Target, the ATP-dependent Clp protease adapter protein ClpS from a Nitrospirota bacterium: MAAITLPDTSFETVGGFREDLAPLYNVVFHNDDATTMEFVVFILVSLYQHEIDSAVRLMYEVHSTGAAVVATLPLEVAELKKDQTHAAARSKRYPLTCTIEPA

Starting design, a 69-residue minibinder: DNEEEKRKLYNMLVRFLEPVERFMRRNGRFSRRDRRLASDLRGLLRDMEDNPGSYSEYLEEFMRILRRN

Co-folded model of the target and the binder:
Amino acid sequence: MAAITLPDTSFETVGGFREDLAPLYNVVFHNDDATTMEFVVFILVSLYQHEIDSAVRLMYEVHSTGAAVVATLPLEVAELKKDQTHAAARSKRYPLTCTIEPA
Amino acid sequence: DNEEEKRKLYNMLVRFLEPVERFMRRNGRFSRRDRRLASDLRGLLRDMEDNPGSYSEYLEEFMRILRRN
Repeated sequence: MAAITLPDTSFETVGGFREDLAPLYNVVFHNDDATTMEFVVFILVSLYQHEIDSAVRLMYEVHSTGAAVVATLPLEVAELKKDQTHAAARSKRYPLTCTIEPA
Repeated sequence: DNEEEKRKLYNMLVRFLEPVERFMRRNGRFSRRDRRLASDLRGLLRDMEDNPGSYSEYLEEFMRILRRN
């Protein structure tokens, strides 16, 4: 649940109420032929805090359709998650790639 | 407890197998990997129905299926 109030930013608010919210970005995983299904599920659970049910479904969506949105986050957080995903994948020599796009 | 966890895992696997089989049925381009995955999942589900194993043994087998695919 998101609070839409402007807690600290006072309220000379002009009805730009939603303009105080940070823009959101999708983190998108892309399919490849070398990253195992197990590794994708592991990352979705450990780094993105998905439950195992949703992680398995997202993993198979990536496999079957080529890509899936796995998170929607503020830009700075999405960039951090992307970097963490790539670092974890490359430490295991997997080519798993994710990108960021506006939600 | 252990029975509840096994039942949850079983139901999750049934829900996971459904889109795998749907994808294979609707696409002429599915791979040997997809066929192996479906076969392995069906085997695991059958093993769980015949059921002397523990939750952790079935979960380990599921993770092995994912690792080889």

The site was a mostly helical surface of ClpS, with nonpolar side chains (Met37, Val41, Val56, Met59, Tyr60) alongside the acidic Glu38 and Asp53. Binder helix 1 lay along the target from Asp53 to Ser64, helix 2 reached target Asp33, Met37 and His63, and helix 3 met target Met37, Glu38, Val41 and Val56. Nothing was measured at the bench: the structures were predicted, and each effect was judged from the computed interface.

The first candidate was L66A in binder helix 3. Leu66 rested against target Met37, Glu38 and Val41 and shared a backbone hydrogen bond with Glu38. Predicted affinity decreased sharply. The variant could not be placed reliably, probably because alanine was too small to fill the space leucine had occupied.

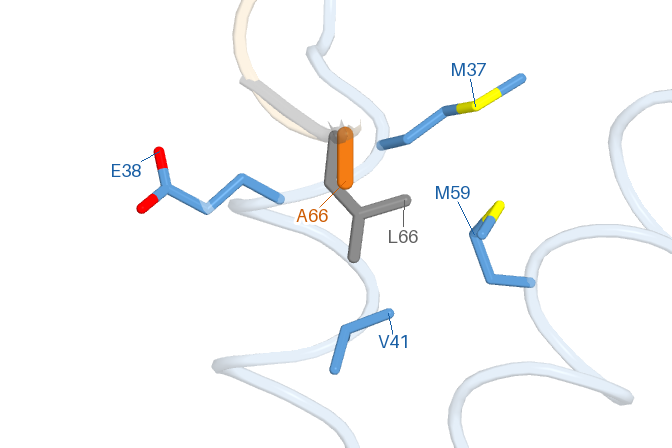
L66A overlaid on the earlier pose, with the old side chain gray, the new one orange, and target Met37, Glu38, Val41 and Met59 blue. Dashes in these pictures mark polar contacts in a single prediction; the text counts only contacts that most of the models share.

N69Q changed the binder's C-terminal residue, which only grazed target Met37. Computed binding went up, and this became the best design so far. Gln69 settled against Met37, perhaps through the reach of its extra methylene, and binder Leu66 gained contact with target Met59.

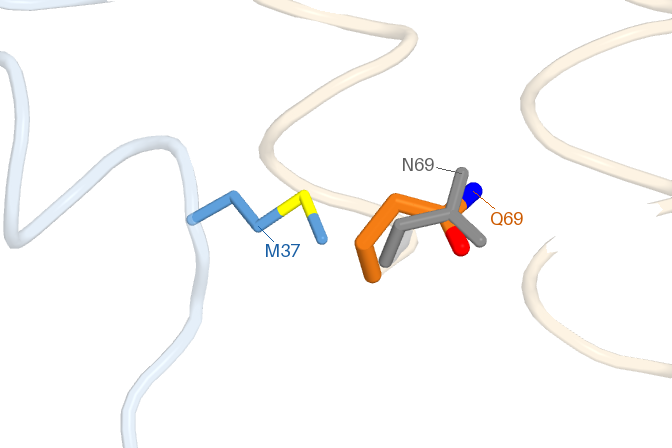
N69Q beside target Met37.

With Gln69 carried forward, M63K replaced a helix 3 methionine that lay against target Glu38. The candidate was a far poorer predicted binder, with no dependable bound position. Although lysine could in principle pair with glutamate, its charge may have been unwelcome near target Val41 and Ile52.

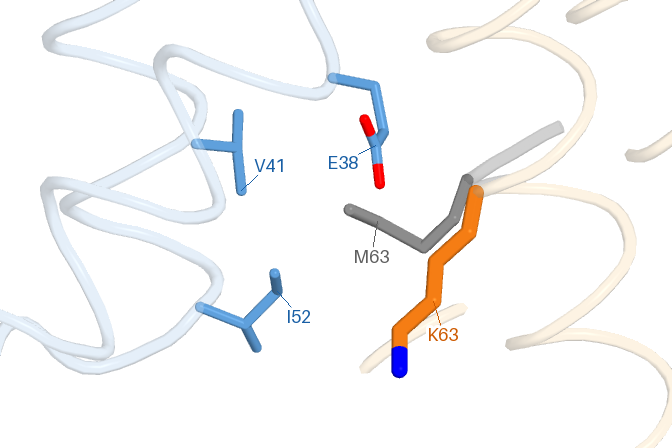
M63K overlaid on the earlier pose, with target Glu38, Val41 and Ile52.

P52D altered a binder loop proline that had no consistent contact with ClpS. Predicted affinity was essentially unchanged, and the mutation was not kept. Aspartate found no lasting partner either, which likely explained the indifference.

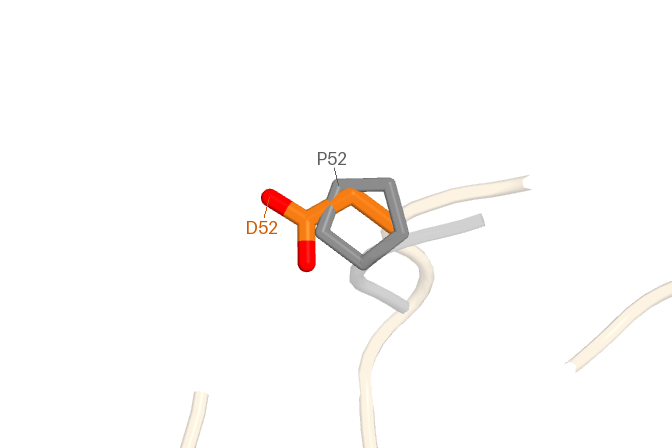
P52D, with no target residue near enough to draw.

L66F put an aromatic ring in place of the leucine that now touched target Met37, Glu38 and Met59. Computed binding fell steeply, and the modelled complex was uncertain. Together with L66A, this suggested a space fitted to leucine, with little tolerance for smaller or bulkier groups.

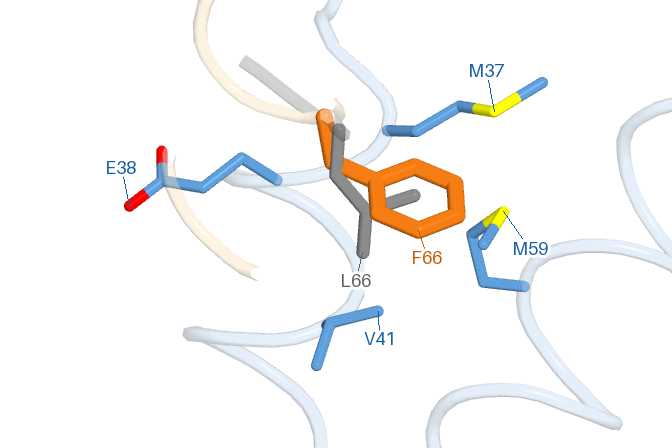
L66F overlaid on the earlier pose, among target Met37, Glu38, Val41 and Met59.

In helix 3, R67Q exchanged an arginine that leaned on target Glu38. The mutation was expected to hurt binding and was dropped. Gln67 still touched Glu38, so the cost may have come from removing a positive charge beside that acid.

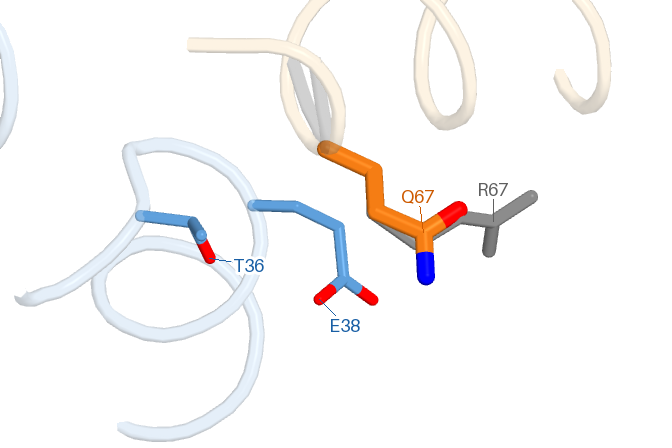
R67Q near target Thr36 and Glu38.

M12R/M63N replaced two binder methionines: Met12 in helix 1, against target Asp53 and Val56, and Met63, against target Glu38. Predicted affinity decreased greatly, and no trustworthy arrangement emerged. Both mutations made nonpolar contact residues polar, and either could have been responsible.

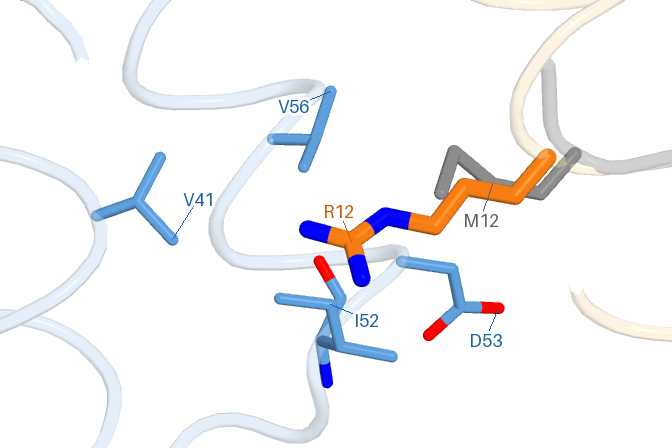
M12R overlaid on the earlier pose, with target Val41, Ile52, Asp53 and Val56.

F16L reduced a helix 1 side chain that contacted target Val56, Met59 and Tyr60. This was a better predicted binder and became the best design so far. Leu16 kept Val56 and Tyr60 but gave up Met59, while binder Met12 gained target Ile52. The smaller residue may have let the helix seat more comfortably.

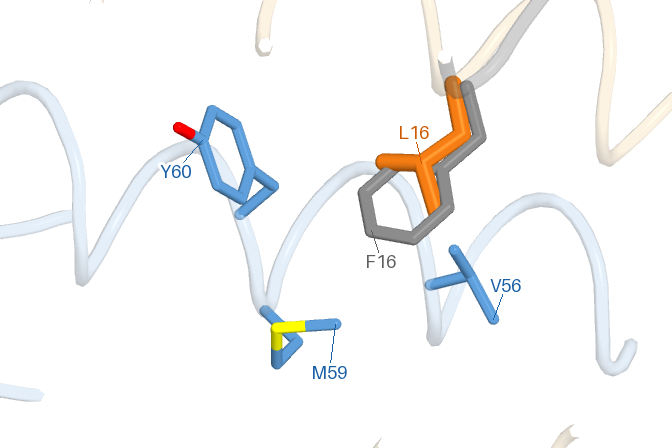
F16L with target Val56, Met59 and Tyr60.

On the F16L/N69Q background came F23Y/M63A. Phe23 in helix 1 touched target Tyr60 and Ser64, and Met63 touched target Glu38 and Val41. Computed binding went far down, leaving the binder's placement in doubt. Shortening Met63 probably removed useful packing, though the added hydroxyl at position 23 could also have interfered.

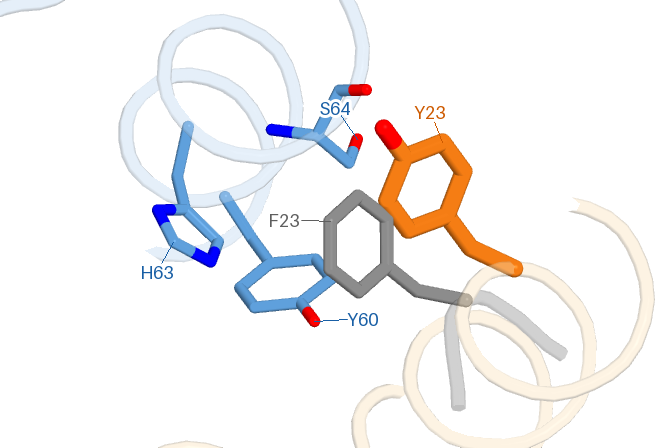
F23Y overlaid on the earlier pose, with target Tyr60, His63 and Ser64.

R33H/R67K changed two binder arginines. Arg33 in helix 2 brushed target Asp33 and His63, while Arg67 now formed a salt bridge with target Glu38. The pair was expected to hurt binding badly, and no reliable contacts could be read. Lysine preserved the charge, so arginine's reach or shape may have mattered, but a cost from His33 could not be excluded.

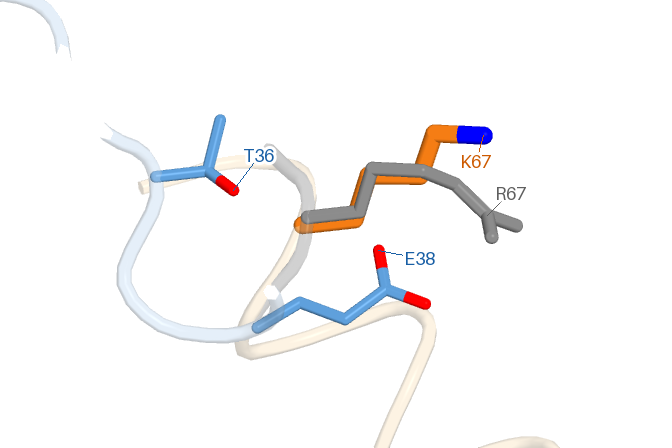
R67K near target Thr36 and Glu38.

R67H changed only the arginine bridging to target Glu38. A large decrease in predicted affinity followed. His67 touched Glu38 and hydrogen-bonded to it, but the salt bridge was gone, as was the hydrogen bond from binder Asp34 to target Tyr60. A shorter, mostly neutral side chain seemed a weak substitute here.

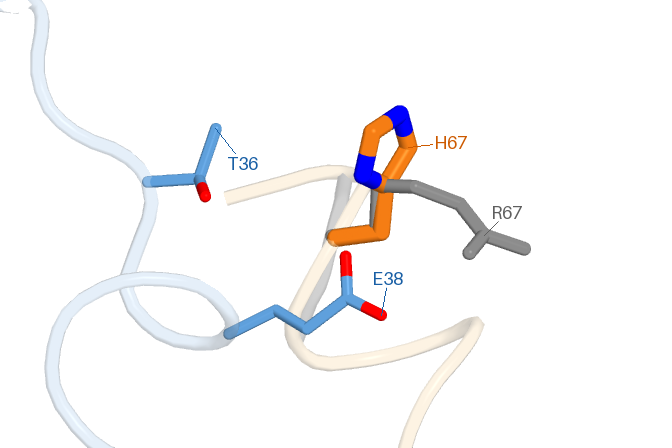
R67H beside target Thr36 and Glu38.

R33F/D34N altered neighbors in helix 2, where Arg33 lightly met target Asp33 and His63, and Asp34 hydrogen-bonded to target Tyr60 and His63. The result was a much poorer predicted binder without a credible bound structure. Neutral asparagine may have accepted those bonds less well, although the new phenylalanine could equally have been at fault.

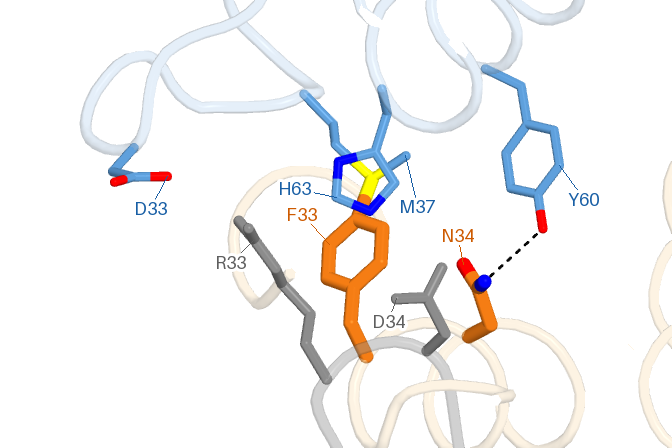
R33F/D34N with target Asp33, Met37, Tyr60 and His63.

M12S/F23M changed two helix 1 contacts: Met12 on target Ile52, Asp53 and Val56, and Phe23 on target Tyr60 and Ser64. Computed binding dropped heavily. Ser12 hydrogen-bonded to Asp53 but lost Ile52 and Val56, and Met23 kept only Ser64. Binder Leu66 gained target Val41, while binder Asp34 lost its bond to Tyr60. The lost contacts, mostly nonpolar, apparently outweighed the new ones.

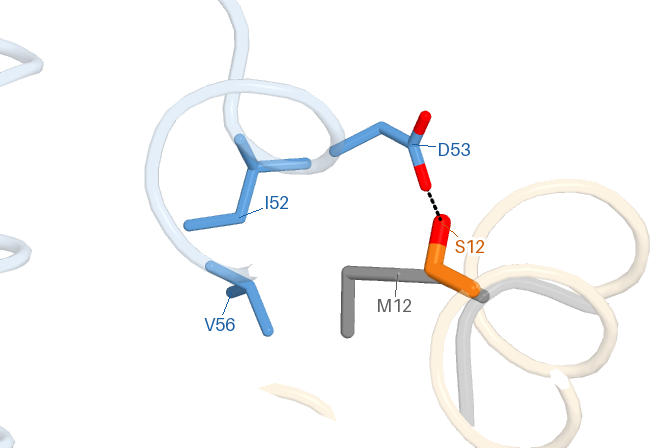
M12S with target Ile52, Asp53 and Val56.

R15P/F62L replaced helix 1 Arg15, salt-bridged to target Asp53, and helix 3 Phe62, which sat against target Val56. Predicted affinity decreased steeply, and the binding geometry was unresolved. Proline may have distorted the helix as well as removing the charge, but its effect was not separated from that of Leu62.

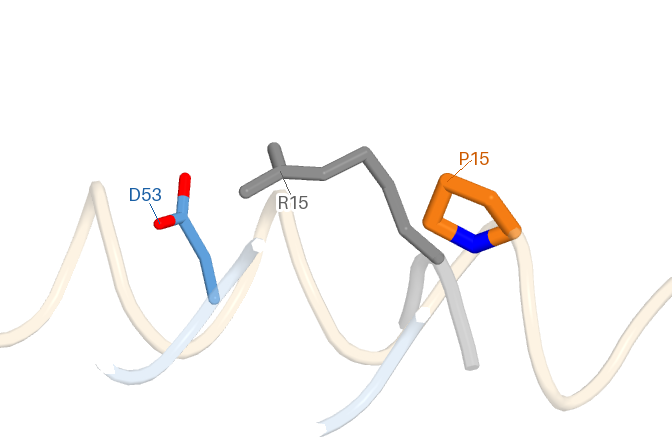
R15P beside target Asp53.

Q69R revisited the terminal residue lying against target Met37. This candidate was a far poorer predicted binder. With no secure model of the complex, the contacts offered no explanation.

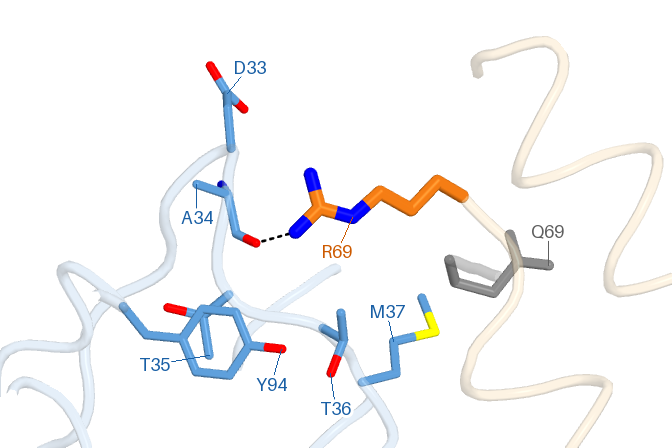
Q69R with target Asp33, Ala34, Thr35, Thr36, Met37 and Tyr94.

F62Y added a hydroxyl to the ring that met target Val56. Computed binding went down sharply, and the binder had no convincing placement. The polar group may have been hard to accommodate, either at the interface or between the binder's own helices.

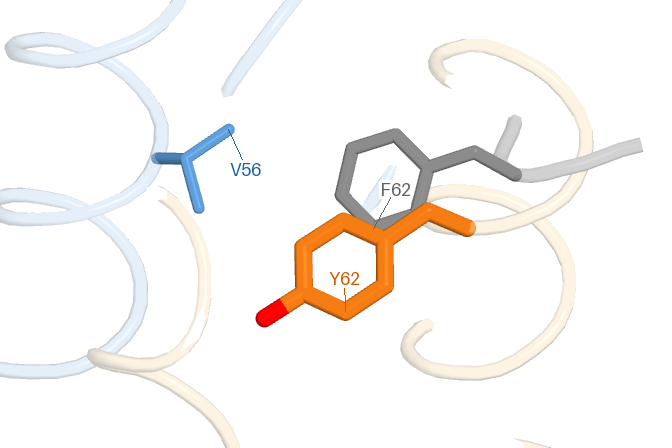
F62Y overlaid on the earlier pose, beside target Val56.

F62P swapped the same ring, still against target Val56, for proline. The mutation was expected to hurt binding severely. No firm pose resulted, plausibly because proline both removed the aromatic surface and disrupted helix 3.

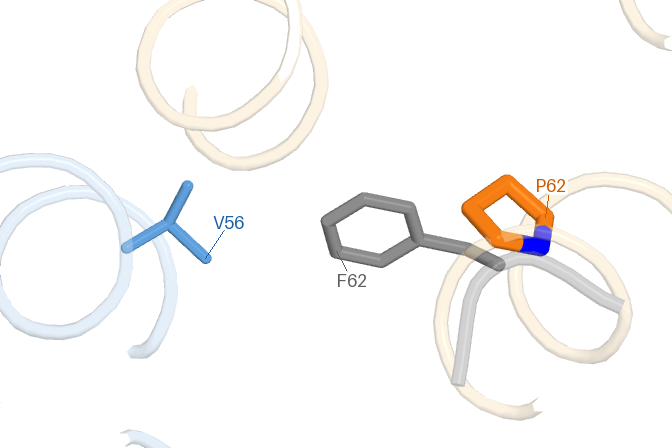
F62P overlaid on the earlier pose, beside target Val56.

R67E reversed the charge of the residue paired with target Glu38. Predicted affinity fell a long way, and the complex became uncertain. Repulsion between the two glutamates was a likely cause, consistent with the losses seen for glutamine and histidine.

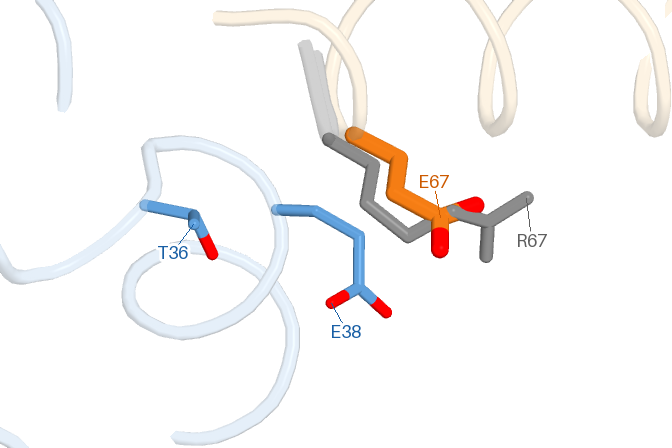
R67E near target Thr36 and Glu38.

P19M/E49R replaced a helix 1 proline touching target Tyr60 and a helix 2 glutamate with no persistent target contact. Computed binding went up, making this the best design so far. Met19 retained Tyr60 and also reached target Arg57, whereas Arg49 found no regular partner on ClpS. Added packing and a more regular helix were plausible reasons, but neither mutation was tried alone.

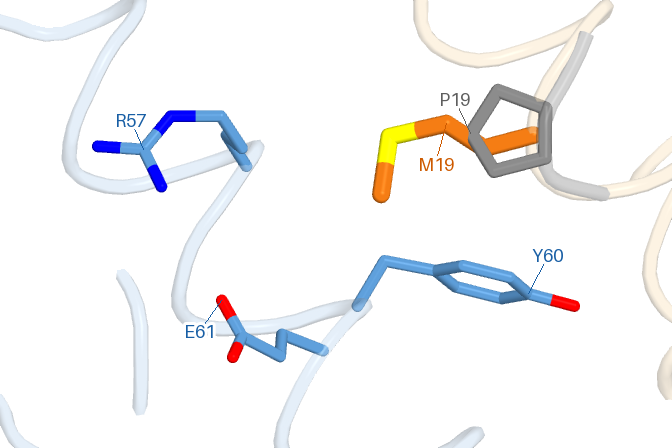
P19M with target Arg57, Tyr60 and Glu61.

The best design overall carried F16L/P19M/E49R/N69Q. It was a far better predicted binder than the start, and its interface was modelled with confidence.

Its sequence: DNEEEKRKLYNMLVRLLEMVERFMRRNGRFSRRDRRLASDLRGLLRDMRDNPGSYSEYLEEFMRILRRQ

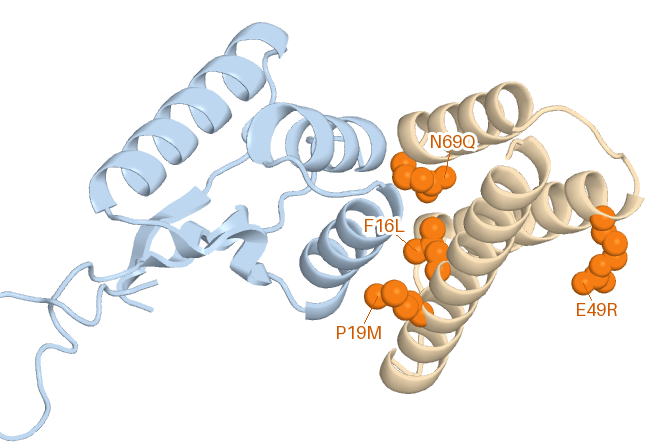
The whole final complex, with the target pale blue, the binder pale orange, and side chains that differ from the start as orange spheres.

For this target, the predictions favored a nonpolar face on binder helix 1. Met12 covered target Ile52, Asp53 and Val56, while Leu16, Met19, Val20 and Phe23 gathered around target Tyr60. Fit seemed to count for more than bulk, since leucine was preferred to phenylalanine at both 16 and 66. On helix 3, they favored Phe62 against target Val56, Met63 against target Glu38 and Val41, and Leu66 against target Met37 and Met59, with its backbone bonded to Glu38. Binder Leu37, never varied, added contact with target Met37 and Tyr60.

Around this nonpolar center, the favored polar residues were arginine at 67 to pair with target Glu38, and glutamine at 69 to reach target Met37. Binder Asp34 hydrogen-bonded to target Tyr60 and His63, though it was never changed alone. The predictions argued against shrinking or enlarging Leu66, putting tyrosine or proline at 62, lysine at 63 or arginine at 69, and neutralizing or reversing the charge at 67. Polar residues at 12 and proline at 15 also looked unfavorable, but that evidence came only from paired mutations.